# A nanobody against a bacterial HTH cro/C1-type domain

This site asks a binder to cover greasy and charged side chains that lie close together. One target helix presents valine and methionine among lysine, arginine and aspartate, while the neighbouring stretches offer amides, prolines and backbone groups. Covering the nonpolar parts displaces water from the polar ones too, and these generally need new partners.

The target is a bacterial HTH cro/C1-type domain-containing protein, possibly just one domain of it: MIRQPENFPEQVKEVRRQLGLSQEELAHALGVSFATVNRWENGKTMPSKLAQRQFVSFCMDKNIDPTTGTGKP

The starting binder is a nanobody (VHH): EVQLVESGGGTVQPGGSLRLSCEVSGTGYRIGLEGWDRQAPGKQRELVATILFGTSKNYADSVKGRFAISRDKDKNTVYLEMNNLKPEDTAVYYCDVLGKGIATGKKVESWGQGTQVTVSS

Folding the sequences together gives this model.
Amino acid sequence: MIRQPENFPEQVKEVRRQLGLSQEELAHALGVSFATVNRWENGKTMPSKLAQRQFVSFCMDKNIDPTTGTGKP
Amino acid sequence: EVQLVESGGGTVQPGGSLRLSCEVSGTGYRIGLEGWDRQAPGKQRELVATILFGTSKNYADSVKGRFAISRDKDKNTVYLEMNNLKPEDTAVYYCDVLGKGIATGKKVESWGQGTQVTVSS
């Protein structure tokens, strides 16, 4: 299997970078624990459907595109 | 209203391949999550694959390495390529999306009616 260059951990990191937040600050903004955000960024397990929905909902609510900050101009 | 139409299901022998398609219609929405679930008779619906914002792909362990999800932005269509199919892959496959109305700001969740995949001799 060939993975795409952008994955869930990288999208989470990109959102943090776009907002200028630490992991703890992002956790507060999302309403989840620091440990949850840390786990998301470490990428050792597939995020649950709930985690994916929480992240996507947050990005849409804030009008953030986690794919544009590191991609082509 | 977001409408989903699945296609590409059918019956194949073990080891066979199928490509499912999910055409997403409707306007006025931003789509952030697109994916496939499946439900076998007598079992609970389970996650198969997702794609987030058209790029981040996630797979259930049971299908990793055999299935591939992709999106054709121009056709507004999500695909699930299924290879090396096994009898335990037999199920109704549902396409689903999570998005947000551009004008309303309201969350939108929709799913298709499902397409049958049967793997048997």
């Amino acid at each position: 299997m060939i993975r795409q260059p952008e994955n869930f951990p990288e999208q989470v990191k990109e959102v943090r970078r776009q907002l200028g937040l630490s992991q703890e600050e992002l956790a507060h903004a999302l309403g989840v624990s620091f440990a949850t955000v840390n786990r998301w960024e470490n990428g050792k397990t597939m995020p649950s459907k709930l985690a994916q929905r929480q992240f996507v909902s947050f990005c849409m609510d804030k009008n953030i595109d986690p794919t544009t900050g590191t991609g082509k101009p | 209203e977001v409408q989903l139409v699945e296609s590409g299901g059918g019956t194949v022998q073990p080891g066979g391949s199928l490509r499912l398609s999910c055409e997403v219609s409707g306007t006025g929405y931003r789509i952030g999550l697109e994916g496939w679930d499946r439900q076998a008779p007598g079992k609970q619906r389970e996650l198969v694959a997702t794609i987030l914002f058209g790029t981040s792909k996630n797979y259930a362990d049971s299908v990793k390495g055999r299935f591939a999800i992709s999106r054709d932005k121009d056709k507004n269509t999500v695909y699930l390529e299924m290879n090396n199919l096994k009898p335990e892959d037999t199920a109704v496959y549902y396409c689903d999306v999570l998005g947000k109305g551009i004008a309303t700001g309201k969350k939108v969740e929709s799913w298709g009616q499902g397409t049958q995949v049967t793997v048997s001799s």

Numbering runs sequentially along each chain and follows no antibody scheme. All structures and outcomes here are predictions, with no measured affinity behind them. Each variant is built on and compared with the parent sequence, meaning the best design up to that point.

## The CDR loops along the target helix

L33I alters a CDR1 leucine that rests against the target's Q52, R53 and V56. The variant scores about level with the parent sequence and is not kept. Isoleucine reaches the same three residues, although two contacts elsewhere lapse. The position appears to accept either shape of aliphatic side chain.

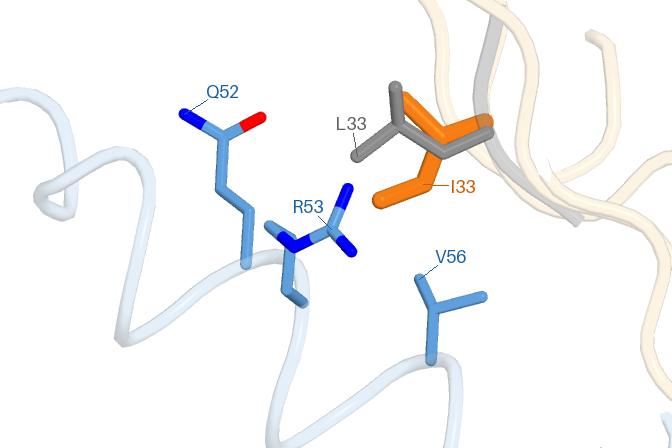
L33I beside target Q52, R53 and V56, with the old side chain in gray, the new one in orange and target residues in blue. In every panel, a dashed line is a polar contact in that particular model; the text follows the consensus of the predictions, so the two can differ.

N58A/L98M/K100N spans two loops. In CDR2, N58 lies against target M46, P47 and Q52. In CDR3, L98 covers target R53, V56 and M60, while K100 leans on M60, hydrogen-bonds to its backbone and pairs with D61. This combination scores below the parent sequence and is dropped. A58 retains only target M46, M98 loses M60, and N100 keeps the packing but neither polar link. The thinner interface may explain the decline, though no single mutation can be blamed.

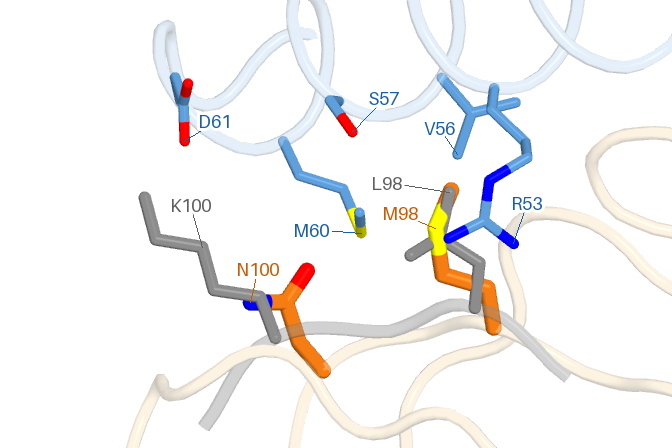
L98M and K100N with target R53, V56, S57, M60 and D61.

R30P/L33I/N58Q combines the same L33 substitution with changes to N58 and to R30, a CDR1 residue that only grazes target M60, N63 and I64. The result is roughly a tie, so the parent sequence stands. P30 has no lasting contact, I33 keeps the leucine's partners, and Q58 touches only target M46. Binder K107 gains packing on target M60 and a salt bridge to D61, which may offset the losses.

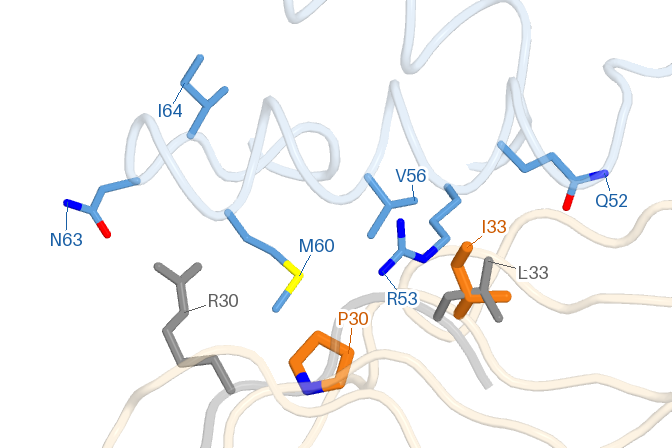
L33I and R30P with target Q52, R53, V56, M60, N63 and I64.

G32R/L52I/G101D touches all three CDRs. G32 only brushes target V56 and M60, L52 sits against target F8, Q52 and V56, and G101 makes no stable contact. The variant scores above the parent sequence and replaces it. R32 lies on target M60 and forms a salt bridge with D65, a natural use of arginine's long stem and charged tip. I52 keeps F8 and Q52, gives up V56, and hydrogen-bonds through its backbone to target Q11. D101 stays clear of the target. Elsewhere, binder T55 bonds to the target's P5 backbone and binder D96 pairs with R53. The added polar links plausibly help, but the credit belongs to the three mutations as a set.

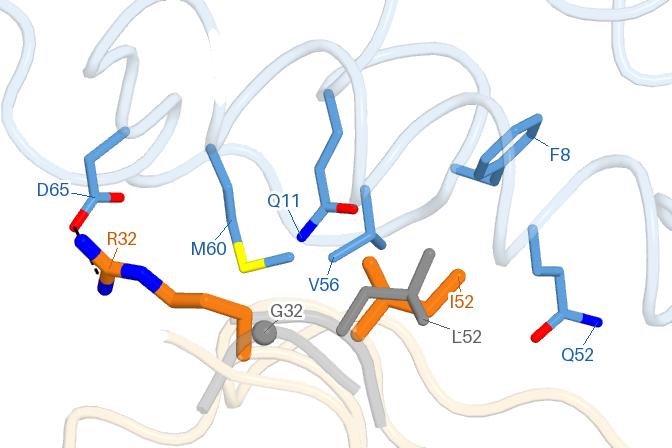
L52I and G32R with target F8, Q11, Q52, V56, M60 and D65.

## CDR2 and the target's N-terminal segment

R32S/I52F/S56L replaces the newly installed R32 and I52, along with S56, a CDR2 serine that touches target N7 and hydrogen-bonds to the F8 backbone. It scores far below the parent sequence and is discarded. The prediction no longer settles on a reliable binding arrangement, so there are no new contacts to interpret. Losing arginine's charge and crowding CDR2 with two larger residues are both possible causes.

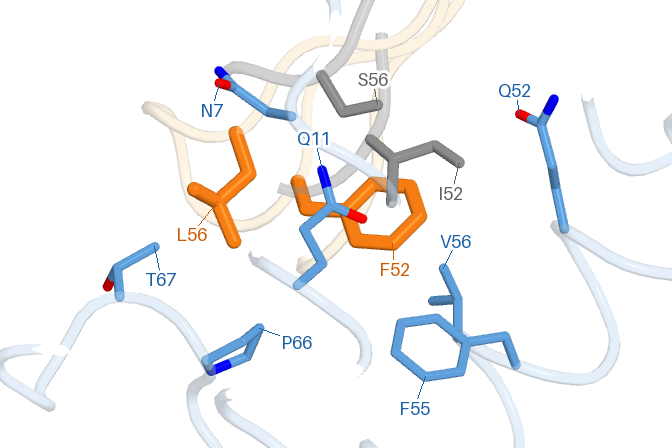
I52F and S56L with target N7, Q11, Q52, F55, V56, P66 and T67.

S56T adds a methyl group to that serine beside target N7 and F8. The score falls below that of the parent sequence. Threonine contacts target N7 and Q11 and hydrogen-bonds to Q11, but the bond to F8 disappears, as does the one from binder T55 to the target's P5 backbone. The branch may be enough to nudge the loop out of place.

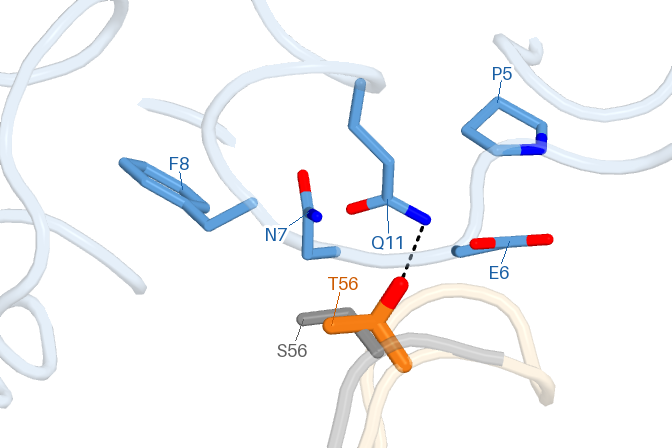
S56T with target P5, E6, N7, F8 and Q11.

S56L, now on its own, puts a larger nonpolar group in place of the serine at target N7 and F8. It also scores below the parent sequence. Leucine lies against target Q11 and T67 instead, and three binder links vanish: R32 to D65, I52 to Q11 and T55 to P5. This suggests that the loop shifts to make room. The decline is milder than in R32S/I52F/S56L, so the other two mutations probably contributed there.

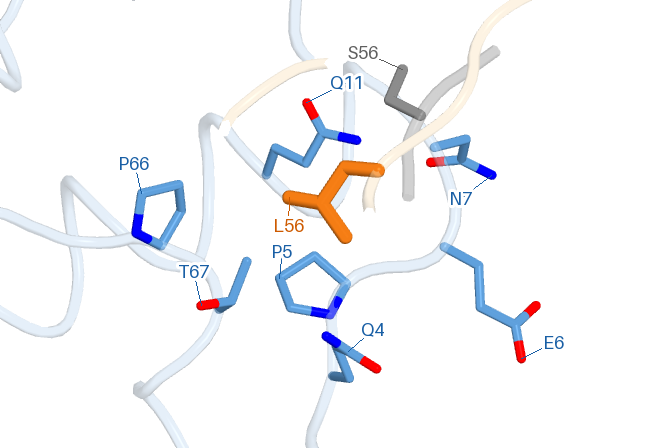
S56L with target Q4, P5, E6, N7, Q11, P66 and T67.

S56E exchanges the serine, and its hydroxyl near the target's F8 backbone, for a longer acidic side chain. The parent sequence again scores above the variant. Glutamate touches only target N7, and the hydrogen bonds from binder I52 and T55 to Q11 and P5, respectively, are lost. Nearby target E6 could repel it, but size is the simpler inference because neutral replacements also suffer.

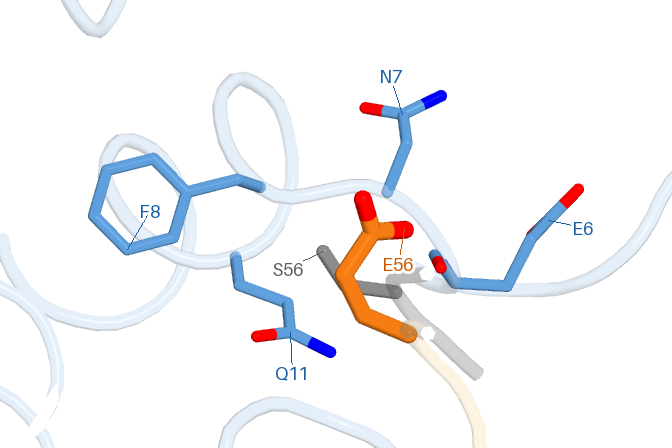
S56E with target E6, N7, F8 and Q11.

T55S removes a methyl group from the adjacent threonine, which hydrogen-bonds to target Q11 and the P5 backbone. The score is essentially unchanged, and T55 stays. Serine makes both bonds, suggesting that the hydroxyl does the work here.

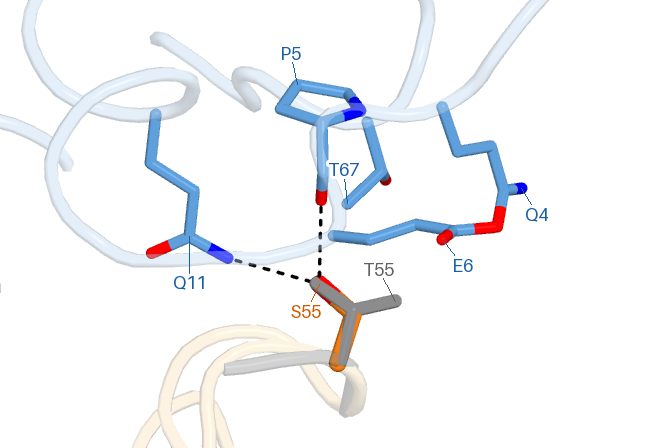
T55S with target Q4, P5, E6, Q11 and T67.

F53I/T55K/L98M changes that same threonine, the L98 that covers the target helix, and F53, whose ring sits among target Q11, C59, D65 and P66. The trio scores below the parent sequence and is set aside. I53 contacts target V56, C59 and P66, K55 touches T67 but makes neither of threonine's hydrogen bonds, and M98 keeps the leucine's partners. The salt bridge from binder D96 to target R53 also goes. The missing hydroxyl and ring are reasonable suspects, though their effects cannot be separated.

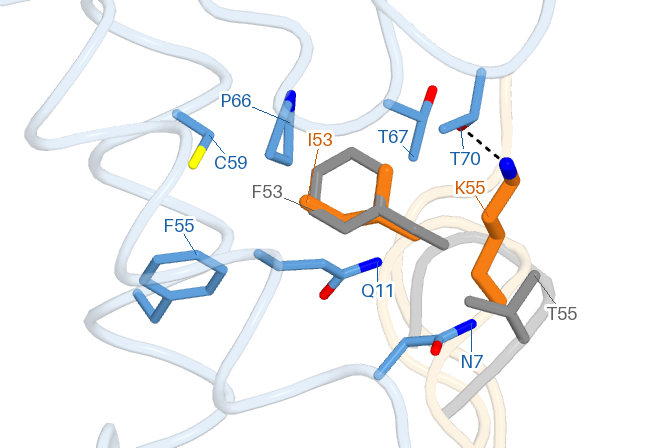
F53I and T55K with target N7, Q11, F55, C59, P66, T67 and T70.

S56Y brings an aromatic ring to the spot where serine meets target N7 and F8. This variant scores far below the parent sequence. Tyrosine packs against target N7, F8 and P47 but lacks the backbone hydrogen bond. The contacts alone do not explain so large a drop, although it fits the idea that space here is tight.

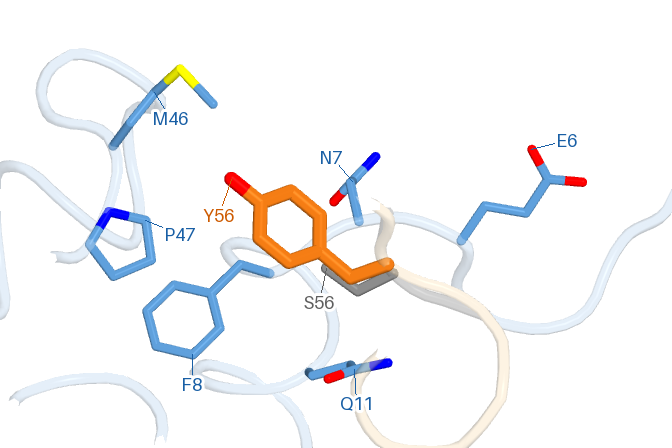
S56Y with target E6, N7, F8, Q11, M46 and P47.

S56A strips off the hydroxyl that bonds to the target's F8 backbone, leaving a methyl group by N7. It scores above the parent sequence and is carried forward. Alanine fits against target N7 and Q11, the neighbouring hydrogen bonds survive, and binder N58 gains contact with target P47. The serine's own bond therefore seems dispensable. Every larger residue tried fares worse than serine and the smaller one fares better, which points to size as the main constraint.

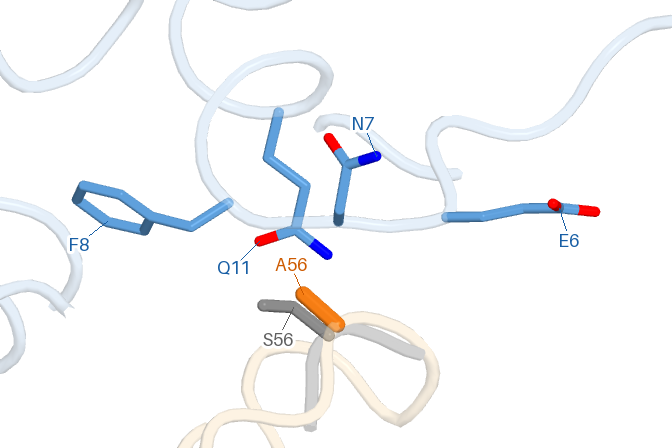
S56A with target E6, N7, F8 and Q11.

## CDR3 and CDR1 on the helix face

K100E reverses the charge of a lysine that, in the current parent sequence, rests on target M60 and hydrogen-bonds to its backbone and to N63. The two designs score about the same, and K100 is retained. Glutamate keeps only the M60 packing, while binder I52 and F53 add contacts with target F55 and V56, respectively. The lysine's hydrogen bonds may be worth little, or the extra packing may compensate.

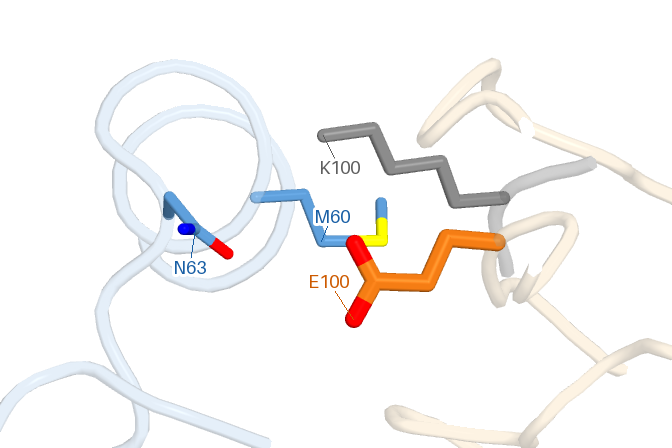
K100E with target M60 and N63.

L33M offers a more flexible chain where leucine now touches target Q52 and V56. It scores on a par with the parent sequence and is not adopted. Methionine also reaches target R53, and binder N58 gains a hydrogen bond to target Q52, yet these additions bring no clear advantage. As with isoleucine, a medium-sized hydrophobic side chain seems sufficient.

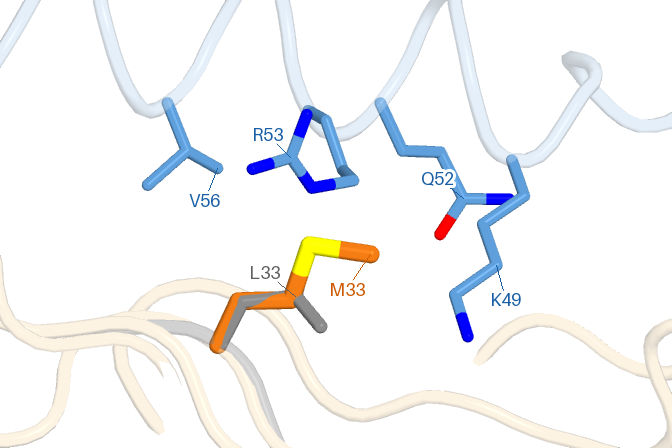
L33M with target K49, Q52, R53 and V56.

V97D places an acid near the base of CDR3, where valine has only marginal contact with target R53. The variant scores below the parent sequence, so valine remains. Aspartate finds no steady partner on the target, and the contacts do not account for the decline. One possibility is that valine supports the loop from within the nanobody, in surroundings that suit a charge poorly.

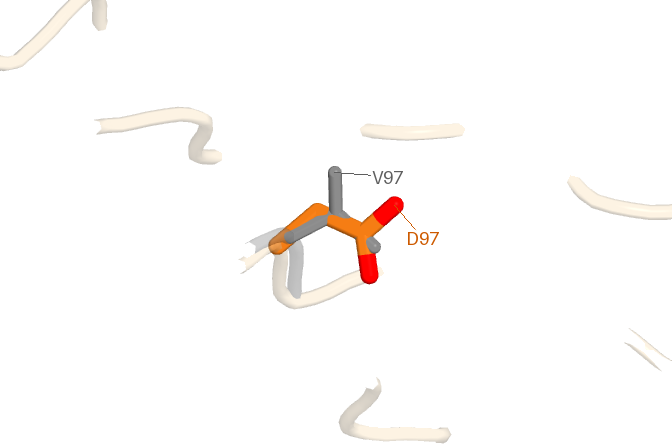
V97D, with no target residue close enough to be drawn.

E109L replaces a CDR3 glutamate that forms a salt bridge with target R53. It scores above the parent sequence and takes its place. Leucine packs against the same arginine, while binder I52 and F53 gain packing on target Q11 and V56, respectively. An exposed salt bridge competes with water and often yields little, so nonpolar contact with arginine's stem may be the better trade.

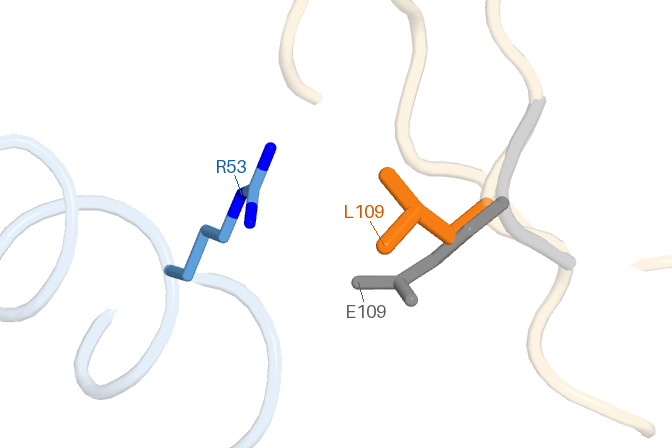
E109L with target R53.

## The assembled interface

The best design overall carries G32R/L52I/S56A/G101D/E109L. It scores far above the starting nanobody, and its interface is predicted with confidence.

Its sequence is: EVQLVESGGGTVQPGGSLRLSCEVSGTGYRIRLEGWDRQAPGKQRELVATIIFGTAKNYADSVKGRFAISRDKDKNTVYLEMNNLKPEDTAVYYCDVLGKDIATGKKVLSWGQGTQVTVSS

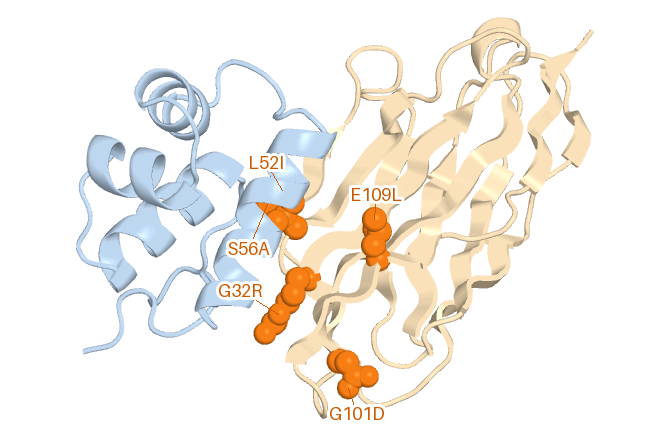
The whole final complex, with the target in pale blue, the binder in pale orange and side chains that differ from the start as orange spheres.

## What this target wants from a binder

The predictions favor nonpolar cover over the target helix from Q52 to M60, supplied by binder L33, I52, F53, L98 and L109. Position 33 accepts leucine, isoleucine or methionine, and leucine is preferred to glutamate at 109, facing target R53. The F53 ring also reaches target C59 and P66, though it is never varied alone.

Polar partners surround this patch in the model. Binder D37 and D96 pair with target K49, K107 with D61, and R32 with D65, while T50 hydrogen-bonds to target Q52. Of these, R32 arrives as part of a triple mutation and the others are never varied, so their individual worth is unknown. Position 100 tolerates either charge.

Against the target's N-terminal segment, the predictions favor a small hydroxyl residue at binder 55, bonding to target P5 and Q11, and alanine at 56. They argue against anything larger than serine at 56, especially tyrosine, and against aspartate at 97.